Designing a nanobody against an Acidobacteriota rhodanese domain protein

A surface rich in carboxylates and hydroxyls is already well served by water, so a binder must replace the hydrogen bonds it displaces while covering what nonpolar surface it can reach. That is the problem at this site on a rhodanese domain-containing protein from an Acidobacteriota bacterium, where a helix, two loops and neighboring strands meet.

Target sequence: MPEIRQLSASEAAALIESDPTIERVDVRTEQEREIAAIAGFRLLDRKYHDQLRLLDRDTPIVFQCHHGIRSQHAAEYFRQQGFTTLYNLHGGIDAWSLVVDPSVPRY

Starting nanobody (VHH) sequence: QVQLVESGGGLVQAGGSLRLSCTASGRTSGIYGMAWFRQAPGKEREFLATVRLSSGRTYYMDSVKGRFTISRDKGKNTVYLQMDSLKPEDTAVYYCTAFDRDNPLGPYWGQGTQVTVSS

Predicted complex (target, then binder):
Amino acid sequence: MPEIRQLSASEAAALIESDPTIERVDVRTEQEREIAAIAGFRLLDRKYHDQLRLLDRDTPIVFQCHHGIRSQHAAEYFRQQGFTTLYNLHGGIDAWSLVVDPSVPRY
Amino acid sequence: QVQLVESGGGLVQAGGSLRLSCTASGRTSGIYGMAWFRQAPGKEREFLATVRLSSGRTYYMDSVKGRFTISRDKGKNTVYLQMDSLKPEDTAVYYCTAFDRDNPLGPYWGQGTQVTVSS
Repeated sequence: MPEIRQLSASEAAALIESDPTIERVDVRTEQEREIAAIAGFRLLDRKYHDQLRLLDRDTPIVFQCHHGIRSQHAAEYFRQQGFTTLYNLHGGIDAWSLVVDPSVPRY
Repeated sequence: QVQLVESGGGLVQAGGSLRLSCTASGRTSGIYGMAWFRQAPGKEREFLATVRLSSGRTYYMDSVKGRFTISRDKGKNTVYLQMDSLKPEDTAVYYCTAFDRDNPLGPYWGQGTQVTVSS
């Protein structure tokens, strides 16, 4: 079984900068996005979920939530669907705000 | 660890063609995609194209779409960039990269190969 790779906030930033085609998935709620969001991450709604399921199984995907727990579960779901290149943002947007971009609010 | 070796660069007249190649060696089992970047003097590094090694799916920046073609050699961790209708503004160092699902510190980079397009 392919591993789900844990990325620190700085590792996620570097990966995203180096691969502009990586899928960046926000698994929080709409209400949470109103408070804070990482640029380039898209909320996982039904439409985006359906689009993601059509992608090649080797597509790299980074999952992000508030602290990294919900996004881990989302990554496990996509692993069951056959995706092989899956990343979880460890510490979520909270770690991102602390380490990568302080202009992103914490909550 | 993965090593990348680019080849095929050189001097070419405007309107000409070059074919770059890049082979990944070492611990390559986690590599899911390979890509080409370039950097002209005084400019930031520019992503050009990528190919997924398993599926063969490709993605191109608009600036090179239709002139450049990325392809891979099935099973050999080798990627090519066919560059047609070259312009002086294509003059740059061209870098191969390999994306490894097991390396969270980012992709592996080659040393680069110079492409010079004379007018």

Numbering is sequential along each chain and follows no antibody scheme. All structures and effects on binding described here come from computer prediction, not measurement. Each mutant is built on and compared with the reference, meaning the best design so far.

1. The binder receives Y59S in CDR2 and P107V in CDR3. Its Tyr59 rests against target Thr21, and its Pro107 against target Ser18. By the model, the mutant is less likely to bind. No reliable pose emerges, so there are no new contacts to inspect. Losing the aromatic ring or proline's backbone constraint could be responsible, but the pair cannot be separated.

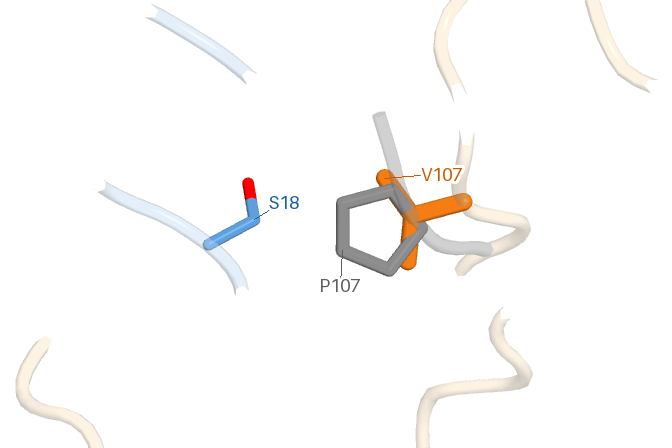
P107V beside target Ser18, with the old side chain gray, the new one orange and target residues blue. Dashes in these pictures mark polar contacts in a single prediction; the discussion ignores those that don't recur across predictions.

2. S55F replaces a CDR2 serine that hydrogen-bonds to and lies against target Asp56. The computed likelihood of binding is about the same, and the reference stands. Phe55 touches Asp56 without the hydrogen bond, while binder Ser54 gains backbone and side-chain hydrogen bonds to target Asp58. The gains and the loss may roughly cancel.

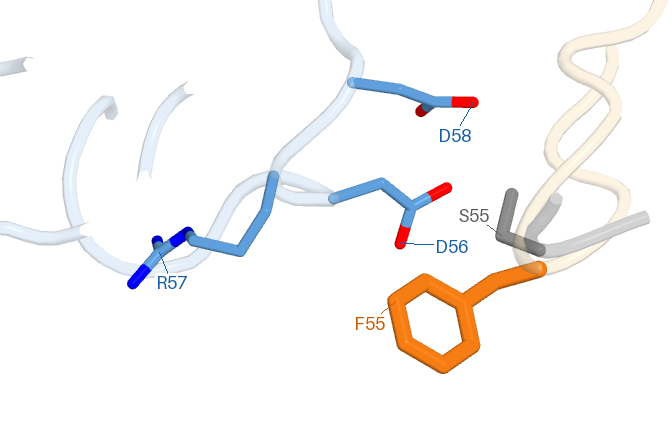
S55F with target Asp56, Arg57 and Asp58.

3. S55N alters the same partner of target Asp56, while F99R replaces a CDR3 ring lying on target Ser18 and Asp19. The combination is computed to be strongly unfavorable. The model cannot place this mutant with confidence. Arginine might seem suited to a nearby aspartate, but it lacks the ring's broad nonpolar face; either substitution could be at fault.

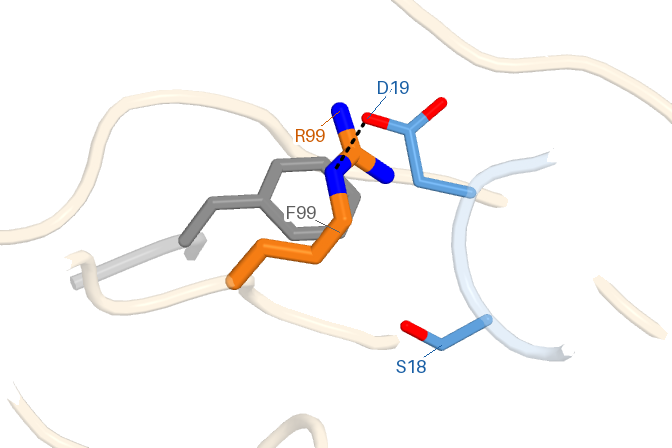
F99R with target Ser18 and Asp19.

4. D102T removes a CDR3 aspartate that forms a salt bridge with target Arg5. This mutant is more likely to bind, by the model, and becomes the reference. Thr102 meets Arg5 through a backbone hydrogen bond instead. An exposed salt bridge often contributes little because water competes for both charges, and shedding a negative charge may also suit this acidic site.

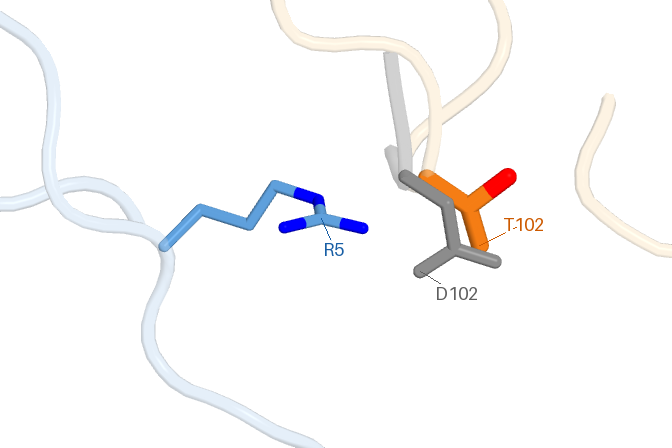
D102T beside target Arg5.

5. P104Y changes a CDR3 proline that only grazes target Arg5 and Glu11 in the reference. The substitution is computed to be unfavorable and is dropped. Tyr104 does lie against target Arg5 and Leu7, so added contact does not explain the result. Perhaps proline matters more for shaping the loop.

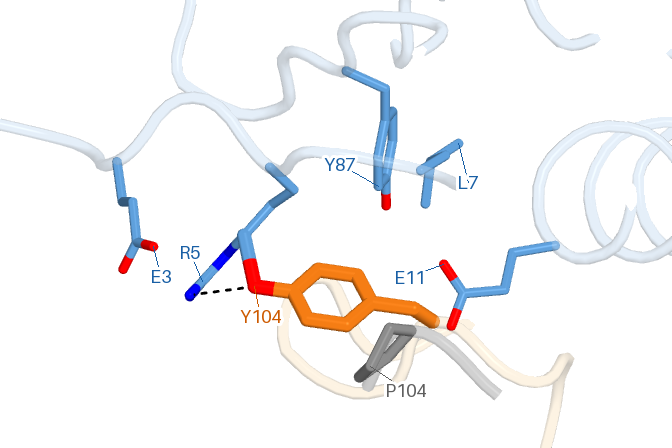
P104Y among target Arg5, Leu7 and Glu11.

6. L53W and F99Y are made together. Binder Leu53, in CDR2, has no consistent target contact, while Phe99 covers target Ser18 and Asp19. The model finds the pair favorable, and both enter the reference. Trp53 just brushes target Asp58. Tyr99 keeps the old ring's contacts and adds a hydrogen bond to the Ser18 backbone. That bond is a plausible contributor, although neither substitution is tested alone.

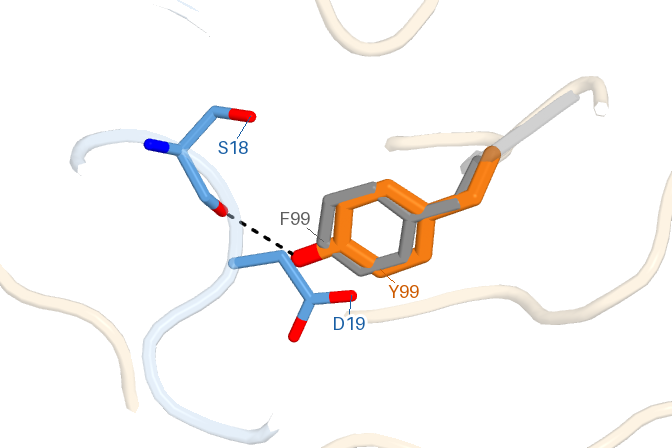
F99Y with target Ser18 and Asp19.

7. S55D puts a carboxylate in place of the binder hydroxyl that bonds to target Asp56. Binding becomes far less likely, by the model, and no dependable pose is found. Repulsion is the likely cause, since the new negative charge would face target Asp56 with Asp58 close by.

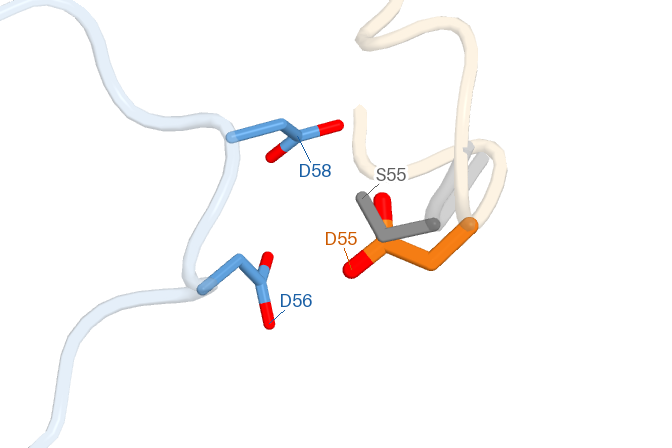
S55D laid onto the earlier design's pose, near target Asp56 and Asp58.

8. R52K exchanges one positive side chain for another in CDR2. Binder Arg52 hydrogen-bonds to target Thr21 and lies against Asp58 and Pro60. The exchange is computed to be highly unfavorable. Lys52 keeps a bond to Thr21 but loses the other contacts. Charge alone is evidently insufficient, and arginine's flat guanidinium group probably supplies a packing surface that lysine cannot.

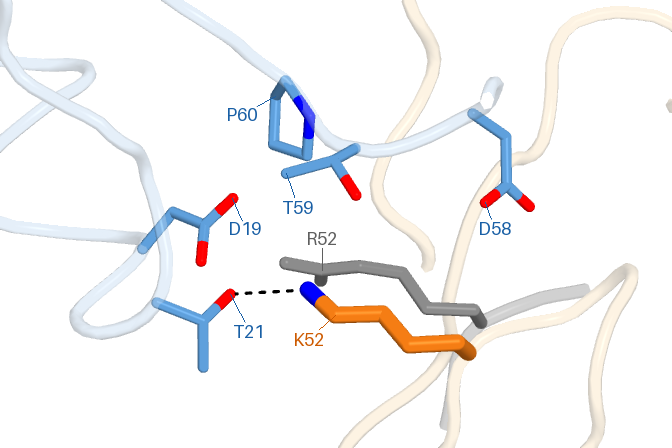
R52K among target Asp19, Thr21, Asp58 and Pro60.

9. Y99R replaces the binder tyrosine that covers target Ser18 and Asp19 and bonds to the Ser18 backbone. By the model, this mutant is much less likely to bind, and its placement is uncertain. With no accompanying substitution, it suggests that arginine at 99 could by itself account for the result of mutant 3. The aromatic ring seems to matter more than a complementary charge.

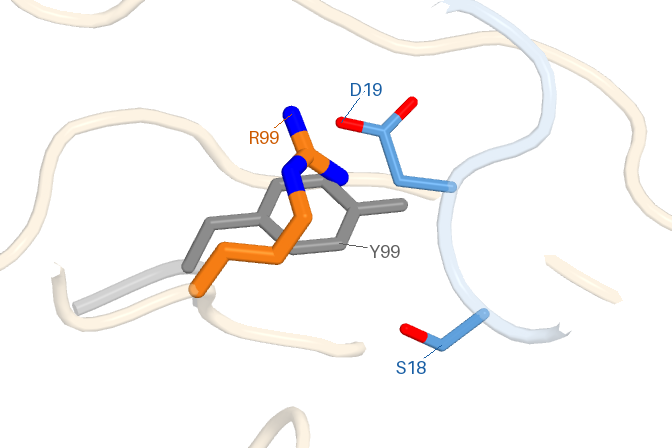
Y99R with target Ser18 and Asp19.

10. S55F is made again, now in a binder carrying Trp53, Tyr99 and Thr102. Ser55 still touches and hydrogen-bonds to target Asp56. Here the substitution is computed to be favorable and is carried forward. Phe55 spreads across target Asp56 and Asp58, while binder Arg52 gives up its packing on Asp58. The broader coverage may explain the difference from mutant 2, a reminder that a substitution's effect can depend on the rest of the binder.

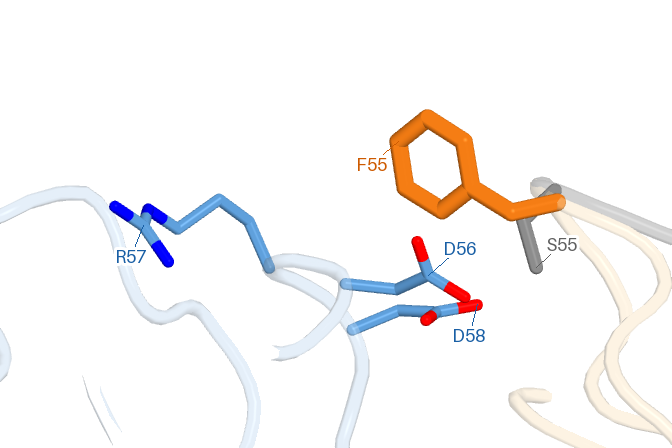
S55F in the later background, with target Asp56, Arg57 and Asp58.

11. S54K and P107I come as a pair. Binder Ser54 sits against target Asp58 and makes a backbone hydrogen bond with it, and Pro107 touches target Ser18. The model rates the mutant less likely to bind. Lys54 retains the backbone bond but loses the packing and forms no salt bridge. Ile107 still reaches Ser18, while binder Thr50 loses contact with target Thr21. The fit may have loosened, though neither substitution can be singled out.

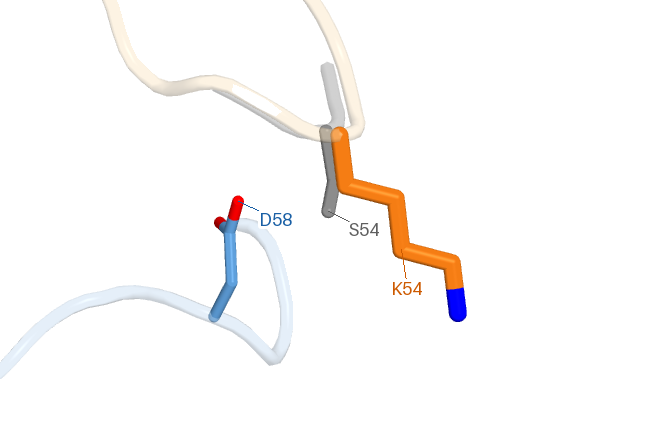
S54K beside target Asp58.

12. N103R changes a CDR3 asparagine with no persistent target contact. The computed outcome is essentially unchanged, so the reference stays. Arg103 finds no lasting partner either, and the backbone bond between binder Thr102 and target Arg5 disappears. That bond appears dispensable, and the added charge probably just faces solvent.

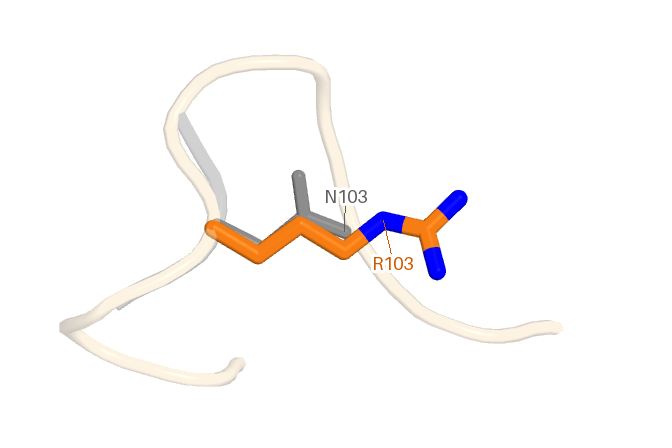
N103R, with no target residue close enough to be drawn.

13. Y32G removes the CDR1 side chain that lies on target Pro60 and Thr85. The model judges this mutant more likely to bind, making it the new reference. Gly32 has no stable contact, but the whole pose shifts. In the binder's framework, Phe37 now meets target Ser18 and Arg45 forms a salt bridge with target Glu17, while Thr50 in CDR2 bonds to target Asp19. Binder Arg101 loses its hydrogen bond to target Thr85. Binder Tyr99 leaves Ser18 and now lies against target Leu15, Asp19, Ile22 and Pro60. Removing one ring seems to make room for another to reach this largely nonpolar patch.

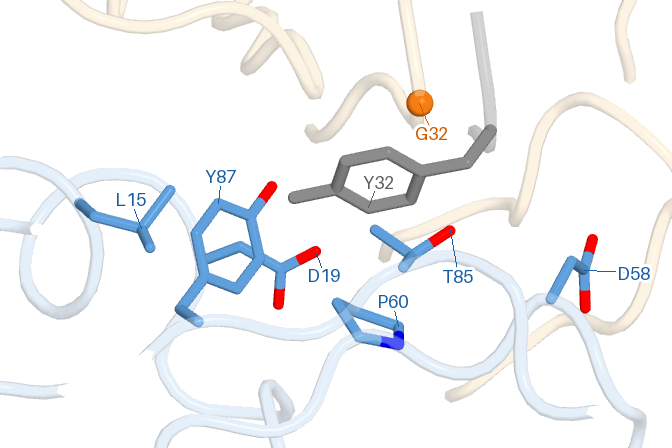
Y32G with target Leu15, Asp19, Pro60 and Thr85.

14. Y99R is tested in the shifted pose, where binder Tyr99 contacts target Leu15, Asp19, Ile22 and Pro60. It is computed to be very unfavorable. Arg99 forms a salt bridge with Asp19 and still touches Leu15 and Pro60, but loses Ile22. Binder Thr50 also parts from Asp19, and the bridge from binder Arg45 to target Glu17 breaks. One new ion pair apparently cannot repay the loss of the ring and these nearby contacts.

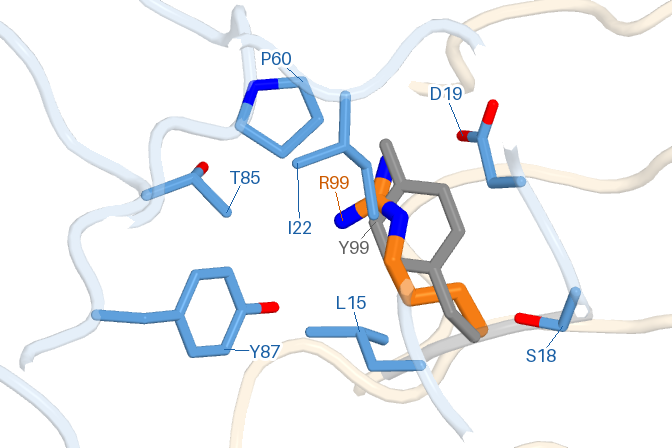
Y99R among target Leu15, Asp19, Ile22 and Pro60.

15. R101K and N103E both fall in CDR3, where Arg101 rests on target Thr85 and Asn103 makes only glancing contact with target Arg5. By the model, binding is about as likely as before, and neither is kept. Lys101 still touches Thr85, Glu103 makes a backbone hydrogen bond with Arg5, and binder Tyr99 loses contact with target Ile22. This stretch seems tolerant, although opposing effects could be hidden.

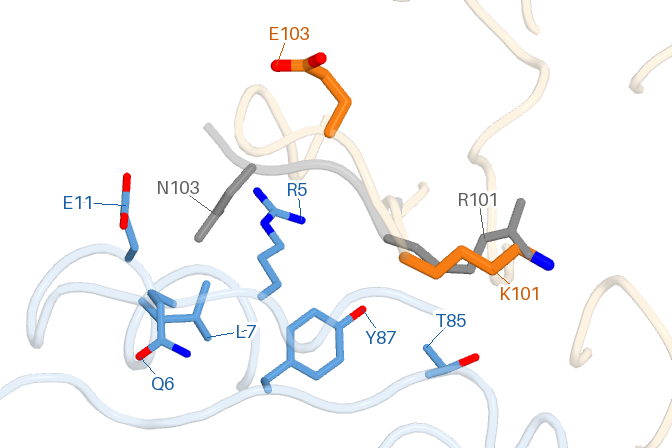
R101K and N103E near target Arg5 and Thr85.

16. P107W substitutes tryptophan for a binder proline now nestled against Ala14, Leu15 and Ser18 of the target helix. The mutant is far less likely to bind, by the model, and yields no trustworthy pose. The indole is probably too bulky for a position so close to the helix.

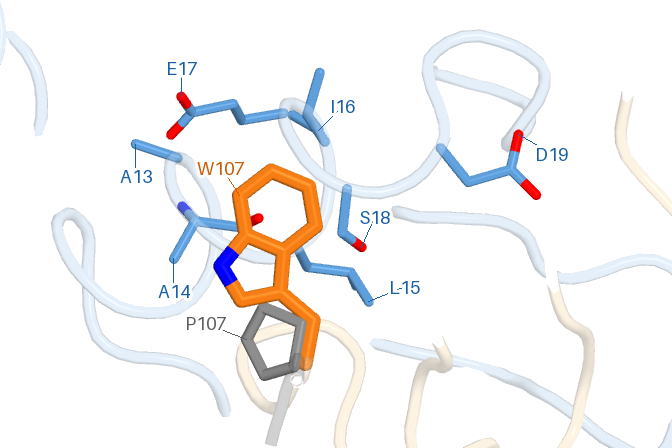
P107W laid onto the earlier design's pose, beside target Ala14, Leu15 and Ser18.

17. P107N places a small polar side chain at the same contact with target Ala14, Leu15 and Ser18. This substitution is computed to be unfavorable. Asn107 keeps Ala14 and Leu15 but loses Ser18. Together with the tryptophan result, and the less conclusive paired valine and isoleucine mutants, this suggests that proline's compact shape and fixed backbone both suit the position.

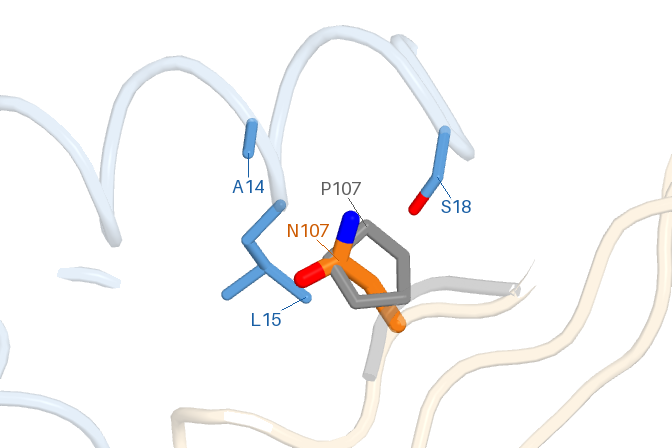
P107N with target Ala14, Leu15 and Ser18.

The best design overall is mutant 13, which carries Y32G, L53W, S55F, F99Y and D102T. By the model, it is far more likely to bind than the starting nanobody, and its interface is predicted with confidence.

Final sequence: QVQLVESGGGLVQAGGSLRLSCTASGRTSGIGGMAWFRQAPGKEREFLATVRWSFGRTYYMDSVKGRFTISRDKGKNTVYLQMDSLKPEDTAVYYCTAYDRTNPLGPYWGQGTQVTVSS

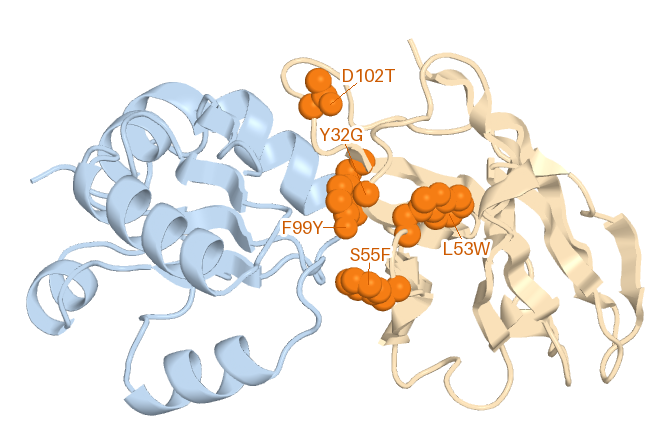
The final complex, with the target pale blue, the binder pale orange and side chains that differ from the start shown as orange spheres.

For this target, the predictions favor an aromatic residue at binder position 99, set against target Leu15, Asp19, Ile22 and Pro60, with glycine at 32 apparently leaving it room. They favor arginine at 52, which in the final model forms a salt bridge with target Asp19, hydrogen-bonds to Thr21 and touches Pro60. Proline is preferred at 107 against the target helix, and phenylalanine at 55 over target Asp56 and Asp58, at least in the later background.

Around that core, binder Thr50 bonds to target Asp19, and binder Phe47 and Tyr59 cover target Thr21. The framework residues Phe37, Arg45 and Trp109 engage target Glu17 and Ser18. None of these supporting residues is tested individually. At the edge, the predictions prefer threonine to aspartate at binder 102 and appear tolerant at 101 and 103.

They disfavor aspartate at binder 55, lysine at 52, arginine at 99, and the tested replacements of the prolines at 104 and 107. Acidic as this site is, the model favors side chains that fit its shape over positive charge added for its own sake.